Antibody recognition of a BIG2 domain-containing protein

The target was a BIG2 domain-containing protein from Dellaglioa algida.

Target sequence: MDQTLHPAKPNPTSVKLSASTISVGAGATDSSVTFSVEPAGTNQECKVTVKDASIATVIISGNKLSVKGVKVEGGTTTAEVASIYNEKIKSTVTITVNKTENK

Starting antibody Fv, numbered sequentially along each chain: VH: EVQLVESGGGLVQPGGSLRLSCAASGFILYYRIIHWVRQAPGKGLEWVASINPKKGSTSYADSVKGRFTISADTSKNTAYLQMNSLRAEDTAVYYCAREFANSVVEGGTDGSLDYWGQGTLVTVSS VL: DIQMTQSPSSLSASVGDRVTITCRASQSIGDFLAWYQQKPGKAPKLLIYSADFLQSGVPSRFSGSRSGTDFTLTISSLQPEDFATYYCQQAYSSSLSVTFGQGTKVEIK

A model of the two together, with the target as the first chain:
């Protein structure tokens, strides 16, 4: 019988990104941008929401954003990384998808 | 450490009822979607039900609609599967699993299941 | 009503072999497909999510790919610990529902 409950942690006060922009080729994946949830010891889980998934898709992997360029013609969209515990605690990254060279 | 521990399985007669529990630790259940997935002996995985505690929404496989009810008690960090009108084909190991709190694309979420409990056996036998 | 057709149902291979397992969705699911490994008597373990992203702690010999509605799990060099049953899962959770393929049992020769 599990009698242990998860101890309450305070909610974070900020989410920070290692960069505010990402450039990725159409059909390629970029995983170079990291995020941190501050301060340490607070609830750490986040989710990411992409404004226009026809341009790019984004997944959280550990503390990294993995971004796939979708639109062959290229384009620009944004994504927000937000605490699942308080959606007001978030940061935004601008994603530029570069047009596929050679048709 | 994230853990999910199922309990409440056992032997029951056809037409009977059981309530399964999924005790969660290492995360706050309110913020995560929980699924029940079952596996009959020698068979593959079958999705049964899911709950989003924050939104209060639920979903069920057609095979269990009207008979099973998924719920959550966030004060106990525990999800439940109430199983009524049990049939022989409900015999299975029942797992609870946590949905990945990953990306949202317009109209949906990533329904991958990143943590699973060890399962609890339900046997429906006359 | 998304059906996942997984093939083969079973296969035998030697240590070191390249193994591929395929899964076909009955309609477009984008990249929303997961792969699981299950050993006898144990719960499934997530290997791959979003078609080709490796879950933390999963060896790099595992990889996934997509071509349209066809998805592939590849083990580049089969190891003795890879003897297991593998499942694909349609992971687009627009209504909180998901579906699994029927599984592929991988046996070591």
């Amino acid at each position: 019988m599990d009698q242990t409950l998860h101890p309450a942690k305070p909610n974070p006060t900020s989410v920070k990104l290692s960069a505010s922009t990402i450039s990725v080729g159409a059909g390629a994946t970029d995983s170079s941008v990291t995020f941190s949830v501050e301060p340490a010891g607070t609830n750490q889980e986040c989710k990411v929401t992409v404004k226009d998934a026809s341009i790019a898709t984004v997944i959280i992997s550990g503390n990294k954003l993995s971004v796939k360029g979708v639109k062959v013609e290229g384009g620009t969209t944004t994504a927000e990384v937000a605490s699942i515990y308080n959606e007001k605690i978030k940061s935004t990254v601008t994603i530029t998808v570069n047009k596929t060279e050679n048709k | 450490e994230v853990q999910l521990v199922e309990s409440g399985g056992g032997l029951v007669q056809p037409g009977g009822s059981l309530r399964l529990s999924c005790a969660a630790s290492g995360f706050i259940l309110y913020y995560r979607i929980i699924h029940w997935v079952r596996q009959a002996p020698g068979k593959g995985l079958e999705w049964v039900a899911s709950i989003n505690p924050k939104k209060g929404s639920t979903s069920y496989a057609d095979s269990v609609k009207g008979r099973f009810t998924i719920s959550a008690d966030t004060s106990k960090n525990t999800a439940y599967l109430q199983m009524n009108s049990l049939r022989a084909e409900d015999t299975a190991v029942y797992y609870c699993a946590r949905e990945f709190a990953n990306s949202v694309v317009e109209g949906g979420t990533d329904g991958s299941l990143d943590y699973w409990g060890q399962g609890t056996l339900v046997t429906v036998s006359s | 009503d998304i059906q996942m057709t997984q093939s083969p149902s079973s296969l035998s291979a030697s240590v070191g072999d390249r193994v591929t397992i395929t899964c076909r969705a009955s309609q477009s699911i984008g990249d929303f497909l997961a792969w699981y490994q299950q050993k006898p008597g144990k719960a499934p373990k997530l290997l791959i999510y979003s078609a080709d992203f490796l879950q933390s702690g999963v060896p790099s010999r595992f990889s996934g790919s997509r071509s349209g509605t066809d998805f592939t799990l590849t083990i580049s060099s089969l190891q003795p610990e890879d003897f297991a049953t593998y499942y694909c899962q349609q992971a687009y959770s627009s209504s909180l529902s998901v579906t699994f393929g029927q599984g592929t049992k991988v046996e070591i020769k």

All structures and binding effects described here were predicted by computation, not measured.

Step 1. Heavy Phe100→Tyr with Val104→Pro, both in CDR-H3, was predicted to be, in short, far worse. Phe100 had grazed target Ile60, while Val104 had rested against target Lys47 and hydrogen-bonded, backbone to backbone, with Val48. The variant had no reliable binding geometry. Proline lacks an amide hydrogen and may have disrupted that pairing, though neither mutation was tested alone.

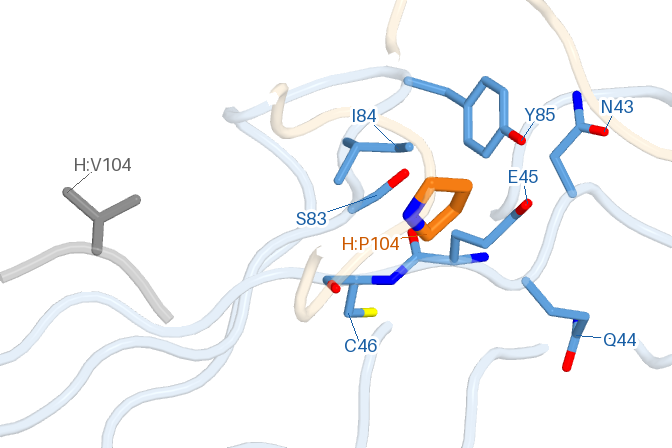
Heavy Val104→Pro overlaid on the parent's pose near target Glu45, Cys46 and Ile84, with the old side chain gray, the new one orange and target residues blue. Here and below, any dashes link polar atoms that lie close in one sampled model; the text counts only contacts that most of the models share.

Step 2. Compared with the parent sequence, heavy Arg32→Ile (CDR-H1) with light Asp52→Val (CDR-L2) showed a large loss of predicted affinity. The original residues had formed salt bridges with target Glu45 and Lys68, respectively. Hydrocarbon side chains cannot pair with charges, which may explain why no dependable pose emerged.

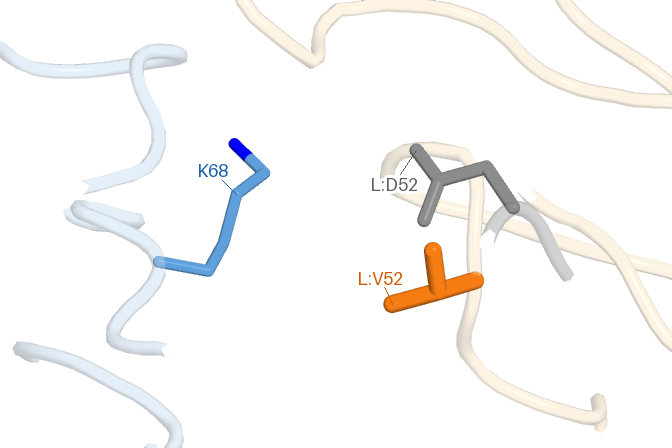
Light Asp52→Val beside target Lys68.

Step 3. The variant with heavy Ile28→Thr (CDR-H1) and Ser103→Gly (CDR-H3) was predicted to perform far worse than the parent sequence. Ile28 had lain against target His6 and Tyr85, and Ser103 against Ile59. The model could not place the variant with confidence, perhaps because both mutations reduced the surface available for packing.

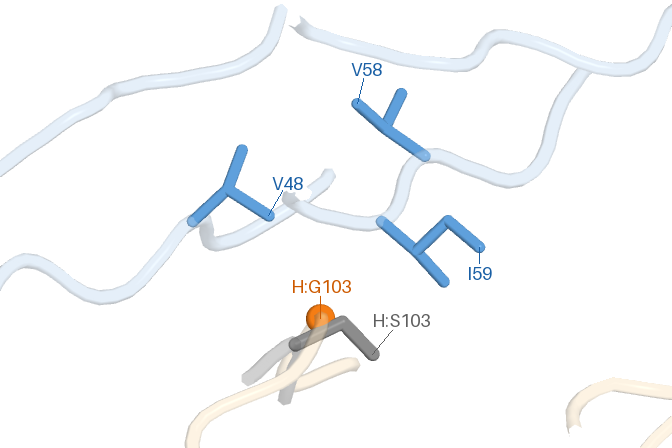
Heavy Ser103→Gly near target Val48, Val58 and Ile59.

Step 4. For heavy Asn102→Trp (CDR-H3) with light Asp52→His, the computed verdict was much worse. Asn102 had fitted against target Ile59 and Ile60 and hydrogen-bonded to the latter's backbone. No credible pose remained. The bulky indole, the loss of the charge facing target Lys68, or both could have been responsible.

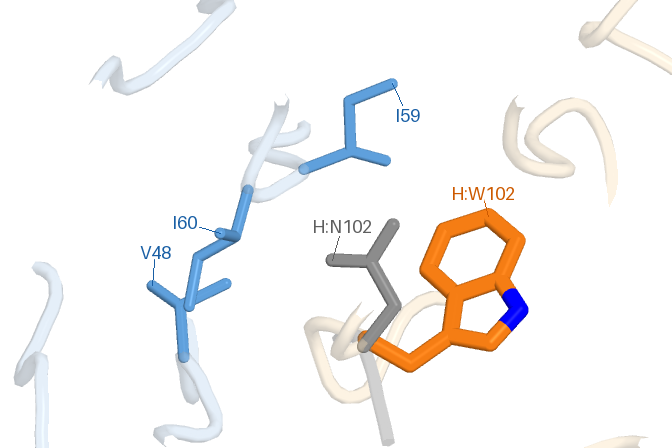
Heavy Asn102→Trp near target Val48, Ile59 and Ile60.

Step 5. Relative to the parent sequence, heavy Ile28→Val with Tyr31→Ala, both in CDR-H1, lost much predicted affinity. Tyr31 had covered target Ile84 and Tyr85, the latter also touched by Ile28. Smaller side chains plausibly left this hydrophobic patch exposed, but the pose was too uncertain to tell.

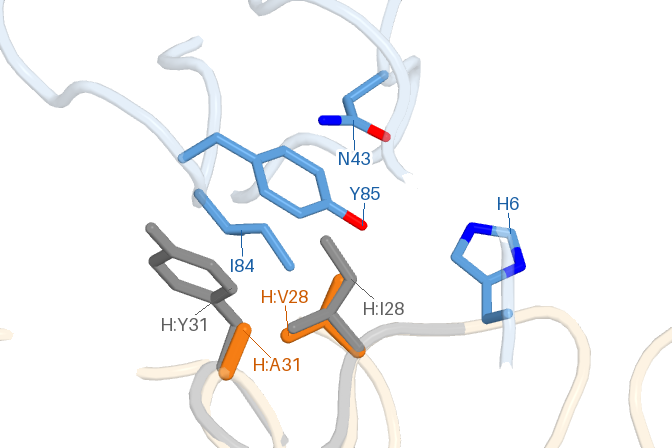
Heavy Ile28→Val and Tyr31→Ala overlaid on the parent's pose near target His6, Ile84 and Tyr85.

Step 6. Heavy Ala101→Pro (CDR-H3) with light Asp31→Asn (CDR-L1) performed about on par with the parent sequence in the predictions. Position 101 stayed in marginal contact around target Lys47. Light Asn31 rested on target Thr57 in place of the salt bridge to Lys68, and light Ser50 left target Ile59. That salt bridge appeared dispensable, but the variant was not retained.

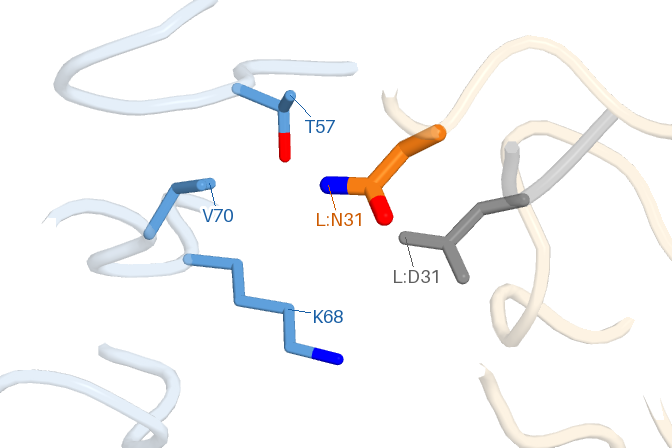
Light Asp31→Asn near target Thr57, Lys68 and Val70.

Step 7. In a word, the predicted effect of heavy Lys54→Gly (CDR-H2) was neutral. The salt bridge to target Glu87 disappeared, as did packing between heavy Ile28 and target Tyr85, suggesting that neither contributed much. The starting design remained the parent sequence.

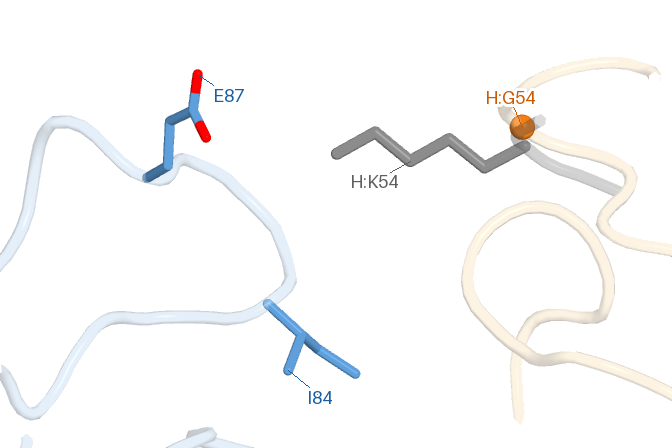
Heavy Lys54→Gly near target Ile84 and Glu87.

Step 8. Compared with the parent sequence, heavy Val104→Gly gained predicted affinity. Glycine gave up valine's contact with target Lys47 but extended the backbone hydrogen bonding from Val48 to Val50. Heavy Glu106 reached target Lys51, while light Ser50 lost Ile59. Removing the side chain probably let CDR-H3 lie closer along the target strand. This variant became the parent sequence.

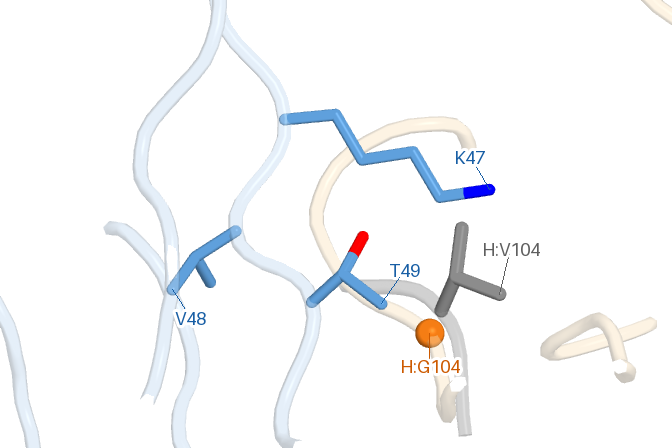
Heavy Val104→Gly alongside target Lys47, Val48 and Thr49.

Step 9. The heavy Arg32→Tyr, Ala101→Pro variant was predicted to fare worse than the parent sequence. Arg32 had no stable partner in this parent, whereas tyrosine hydrogen-bonded to target Glu45 and met Ile84. Pro101 pressed against target Lys47 and Ile84. However, the pose shifted and heavy Asn102 lost its hydrogen bonds to target Val48 and Ile60, possibly outweighing the gains.

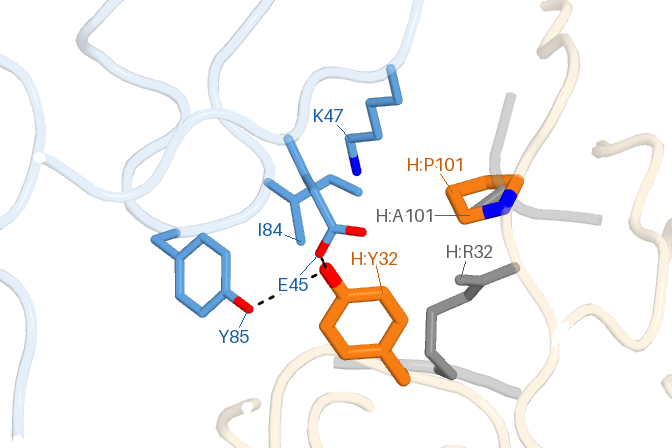
Heavy Arg32→Tyr and Ala101→Pro near target Glu45, Lys47, Ile84 and Tyr85.

Step 10. Heavy Ala101→Pro alone could be summed up as worse in the predictions. Like alanine, proline only brushed target Cys46 and Lys47, so the contacts did not explain the loss.

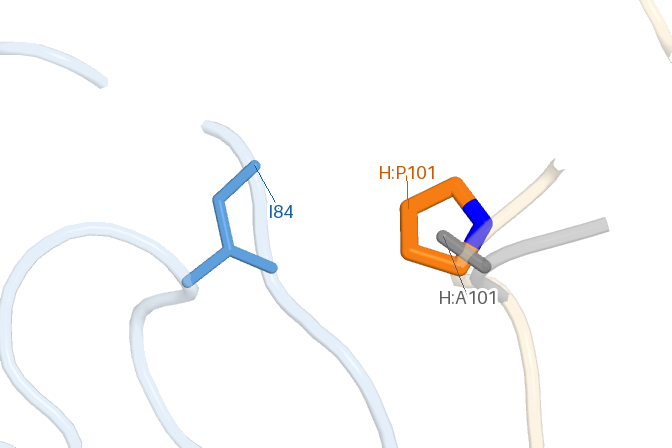
Heavy Ala101→Pro near target Ile84.

Step 11. Relative to the parent sequence, heavy Val105→Ile (CDR-H3) lowered predicted affinity. Both residues lay against target Val50 and Ala53, but light Phe53 lost contact with target Lys68. The extra carbon found no new partner and may have nudged the interface. Gly104 remained the only mutation carried forward.

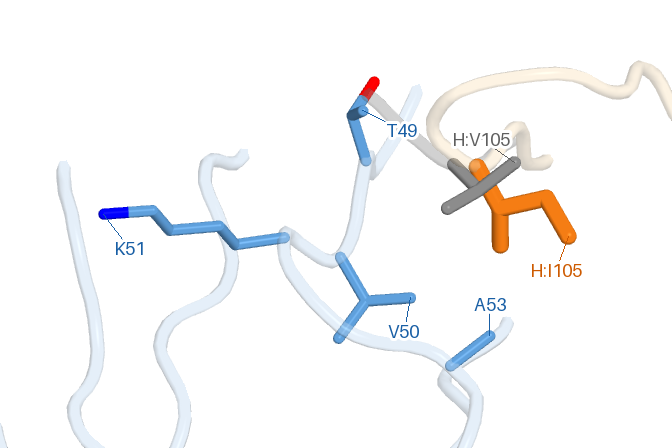
Heavy Val105→Ile near target Val50, Lys51 and Ala53.

Step 12. The variant with light Gly30→Tyr and Asp31→Phe, both in CDR-L1, outperformed the parent sequence in the predictions. Gly30 had lacked a steady contact, and Asp31 had made polar bonds to target Thr57 and Lys68. Both rings now settled on target Ala53, with Phe31 also covering Thr57. Elsewhere, heavy Asn77 met target Leu5 and light Phe53 left Lys68. Burying nonpolar surface apparently repaid the lost polar bonds, and the pair entered the parent sequence.

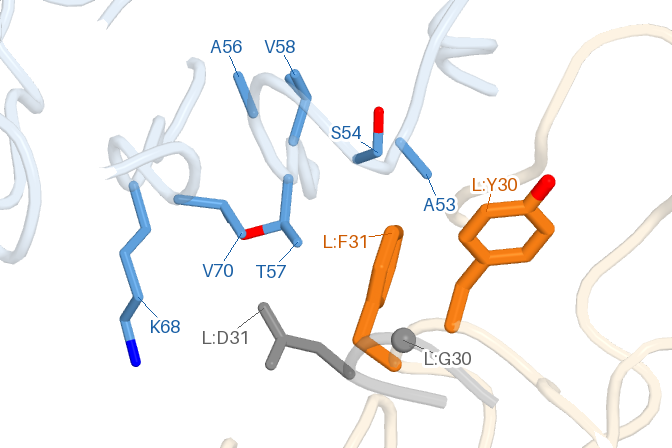
Light Gly30→Tyr and Asp31→Phe near target Ala53, Thr57, Lys68 and Val70.

Step 13. On this new background, the computed verdict on heavy Arg32→Tyr with Ala101→Pro was worse. Here Arg32 had formed a salt bridge with target Glu45, which tyrosine traded for packing against Ile84, while Pro101 merely skimmed Lys47. Added contacts from heavy Tyr31, Asn102 and Ser103 did not rescue the variant.

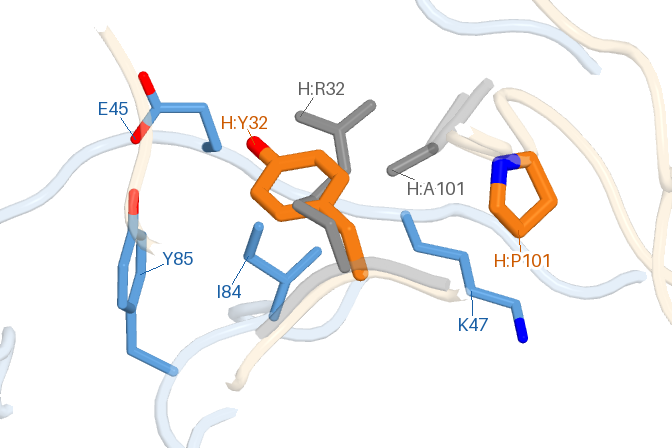
Heavy Arg32→Tyr and Ala101→Pro near target Glu45, Lys47, Ile84 and Tyr85.

Step 14. Compared with the parent sequence, heavy Arg32→Tyr with Phe100→Ser showed a drop in predicted affinity. Tyrosine again exchanged target Glu45 for Ile84, and neither residue at position 100 held a steady target contact. Heavy Asn102 lost its bond to target Val48 and rearranged on Ile60. Phe100 may have supported the loop from within, but its role was not isolated.

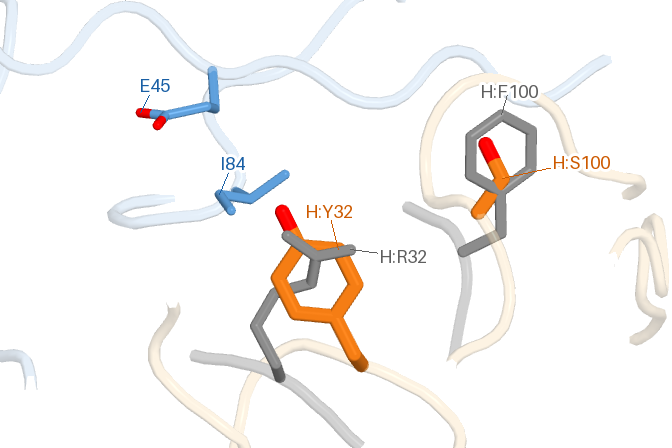
Heavy Arg32→Tyr and Phe100→Ser near target Glu45 and Ile84.

Step 15. The heavy Ala101→Pro, Asp110→Pro variant, altered twice in CDR-H3, was predicted to perform better than the parent sequence. Pro101 turned glancing contacts into packing against target Lys47 and Ile84, while position 110 remained without a steady partner. The pose shifted: heavy Tyr31 reached target Ile84, light Tyr30 reached Val70, and heavy Asn102 left Val48 to pair backbones with Ile60. Since Pro101 alone had been unfavorable in an earlier parent, the prolines may have shaped the loop jointly. Both were carried forward.

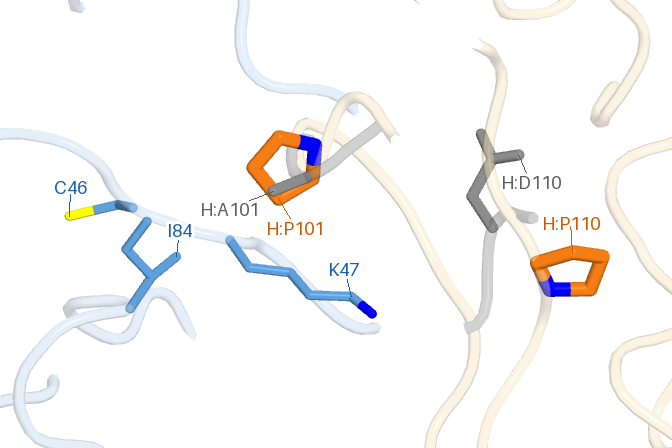
Heavy Ala101→Pro and Asp110→Pro, with target Cys46, Lys47 and Ile84.

Step 16. For light Ser50→Asn with Asp52→Ser, both in CDR-L2, the prediction was, in a word, worse. Ser50 had hydrogen-bonded through the backbone to target Lys68, and Asp52 had paired with its charge. Asn50 instead leaned on target Ile59, Ser52 found no lasting partner, and the binder's newly gained contacts from step 15 at Tyr31, Asn102 and Tyr30 reverted. Releasing Lys68 was a likely cause.

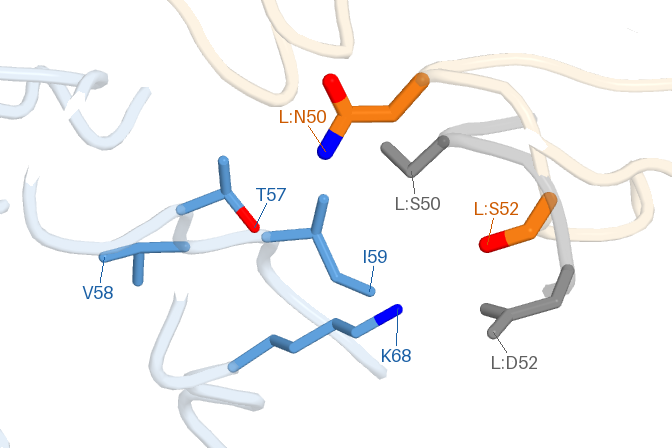
Light Ser50→Asn and Asp52→Ser near target Thr57, Ile59 and Lys68.

Step 17. Relative to the parent sequence, heavy Arg32→Tyr with light Phe31→Asp lost predicted affinity. Tyr32 rested on target Ile84, which arginine had only grazed, but heavy Pro101 lost that contact. Asp31 restored polar bonds to target Thr57 and Lys68 at the expense of phenylalanine's packing on Lys68 and Val70. Light Tyr30 and Phe32 also lost contacts, consistent with this patch preferring aromatic cover.

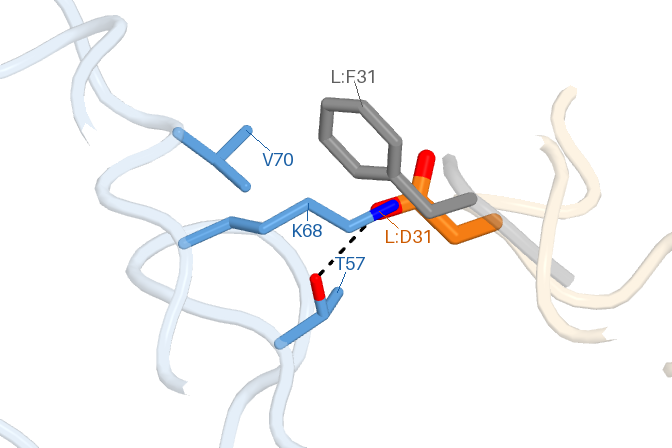
Light Phe31→Asp near target Thr57, Lys68 and Val70.

The best design was that of step 15, carrying heavy Ala101→Pro, Val104→Gly and Asp110→Pro with light Gly30→Tyr and Asp31→Phe. It was predicted to bind far better than the starting design, with a confidently modelled interface.

Final sequence: VH: EVQLVESGGGLVQPGGSLRLSCAASGFILYYRIIHWVRQAPGKGLEWVASINPKKGSTSYADSVKGRFTISADTSKNTAYLQMNSLRAEDTAVYYCAREFPNSGVEGGTPGSLDYWGQGTLVTVSS VL: DIQMTQSPSSLSASVGDRVTITCRASQSIYFFLAWYQQKPGKAPKLLIYSADFLQSGVPSRFSGSRSGTDFTLTISSLQPEDFATYYCQQAYSSSLSVTFGQGTKVEIK

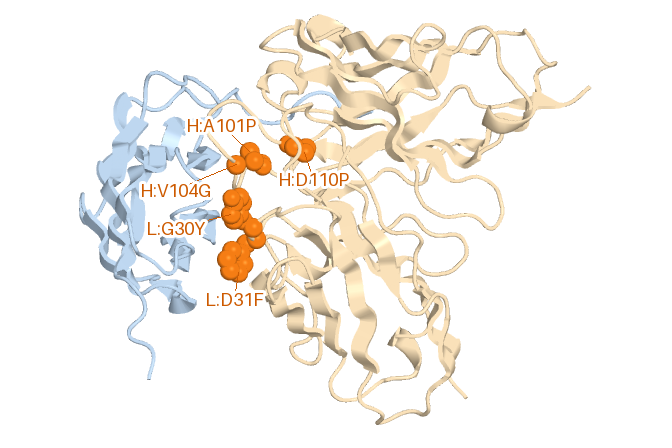
The final complex, with the target pale blue, the binder pale orange and side chains differing from the start as orange spheres.

The predictions favored a CDR-H3 that hydrogen-bonded to the target's strand backbones. Heavy Gly104 paired with target Val48 and Val50, and the small polar Asn102 and Ser103 bound Ile60 and Val58. Heavy Glu106 bonded to target Val50 and offered an acid to Lys51. Proline at heavy 101 was favored only alongside Pro110.

Around this core, the predictions favored aromatic side chains: heavy Tyr31 on target Ile84 and Tyr85, light Tyr30, Phe31 and Phe32 across target Ala53, Thr57 and Val70, and light Tyr49 and Phe53 on target Ile59. Target Lys68 was best served by light Ser50 and an acid at light 52, whereas the salt bridge to target Glu87 appeared expendable.

The predictions argued against enlarging heavy Val105. They also disfavored every variant that replaced light Asp52 or heavy Arg32, trimmed heavy Tyr31, or placed tryptophan at heavy 102, glycine at 103 or proline at 104, although these mutations were only tested in pairs.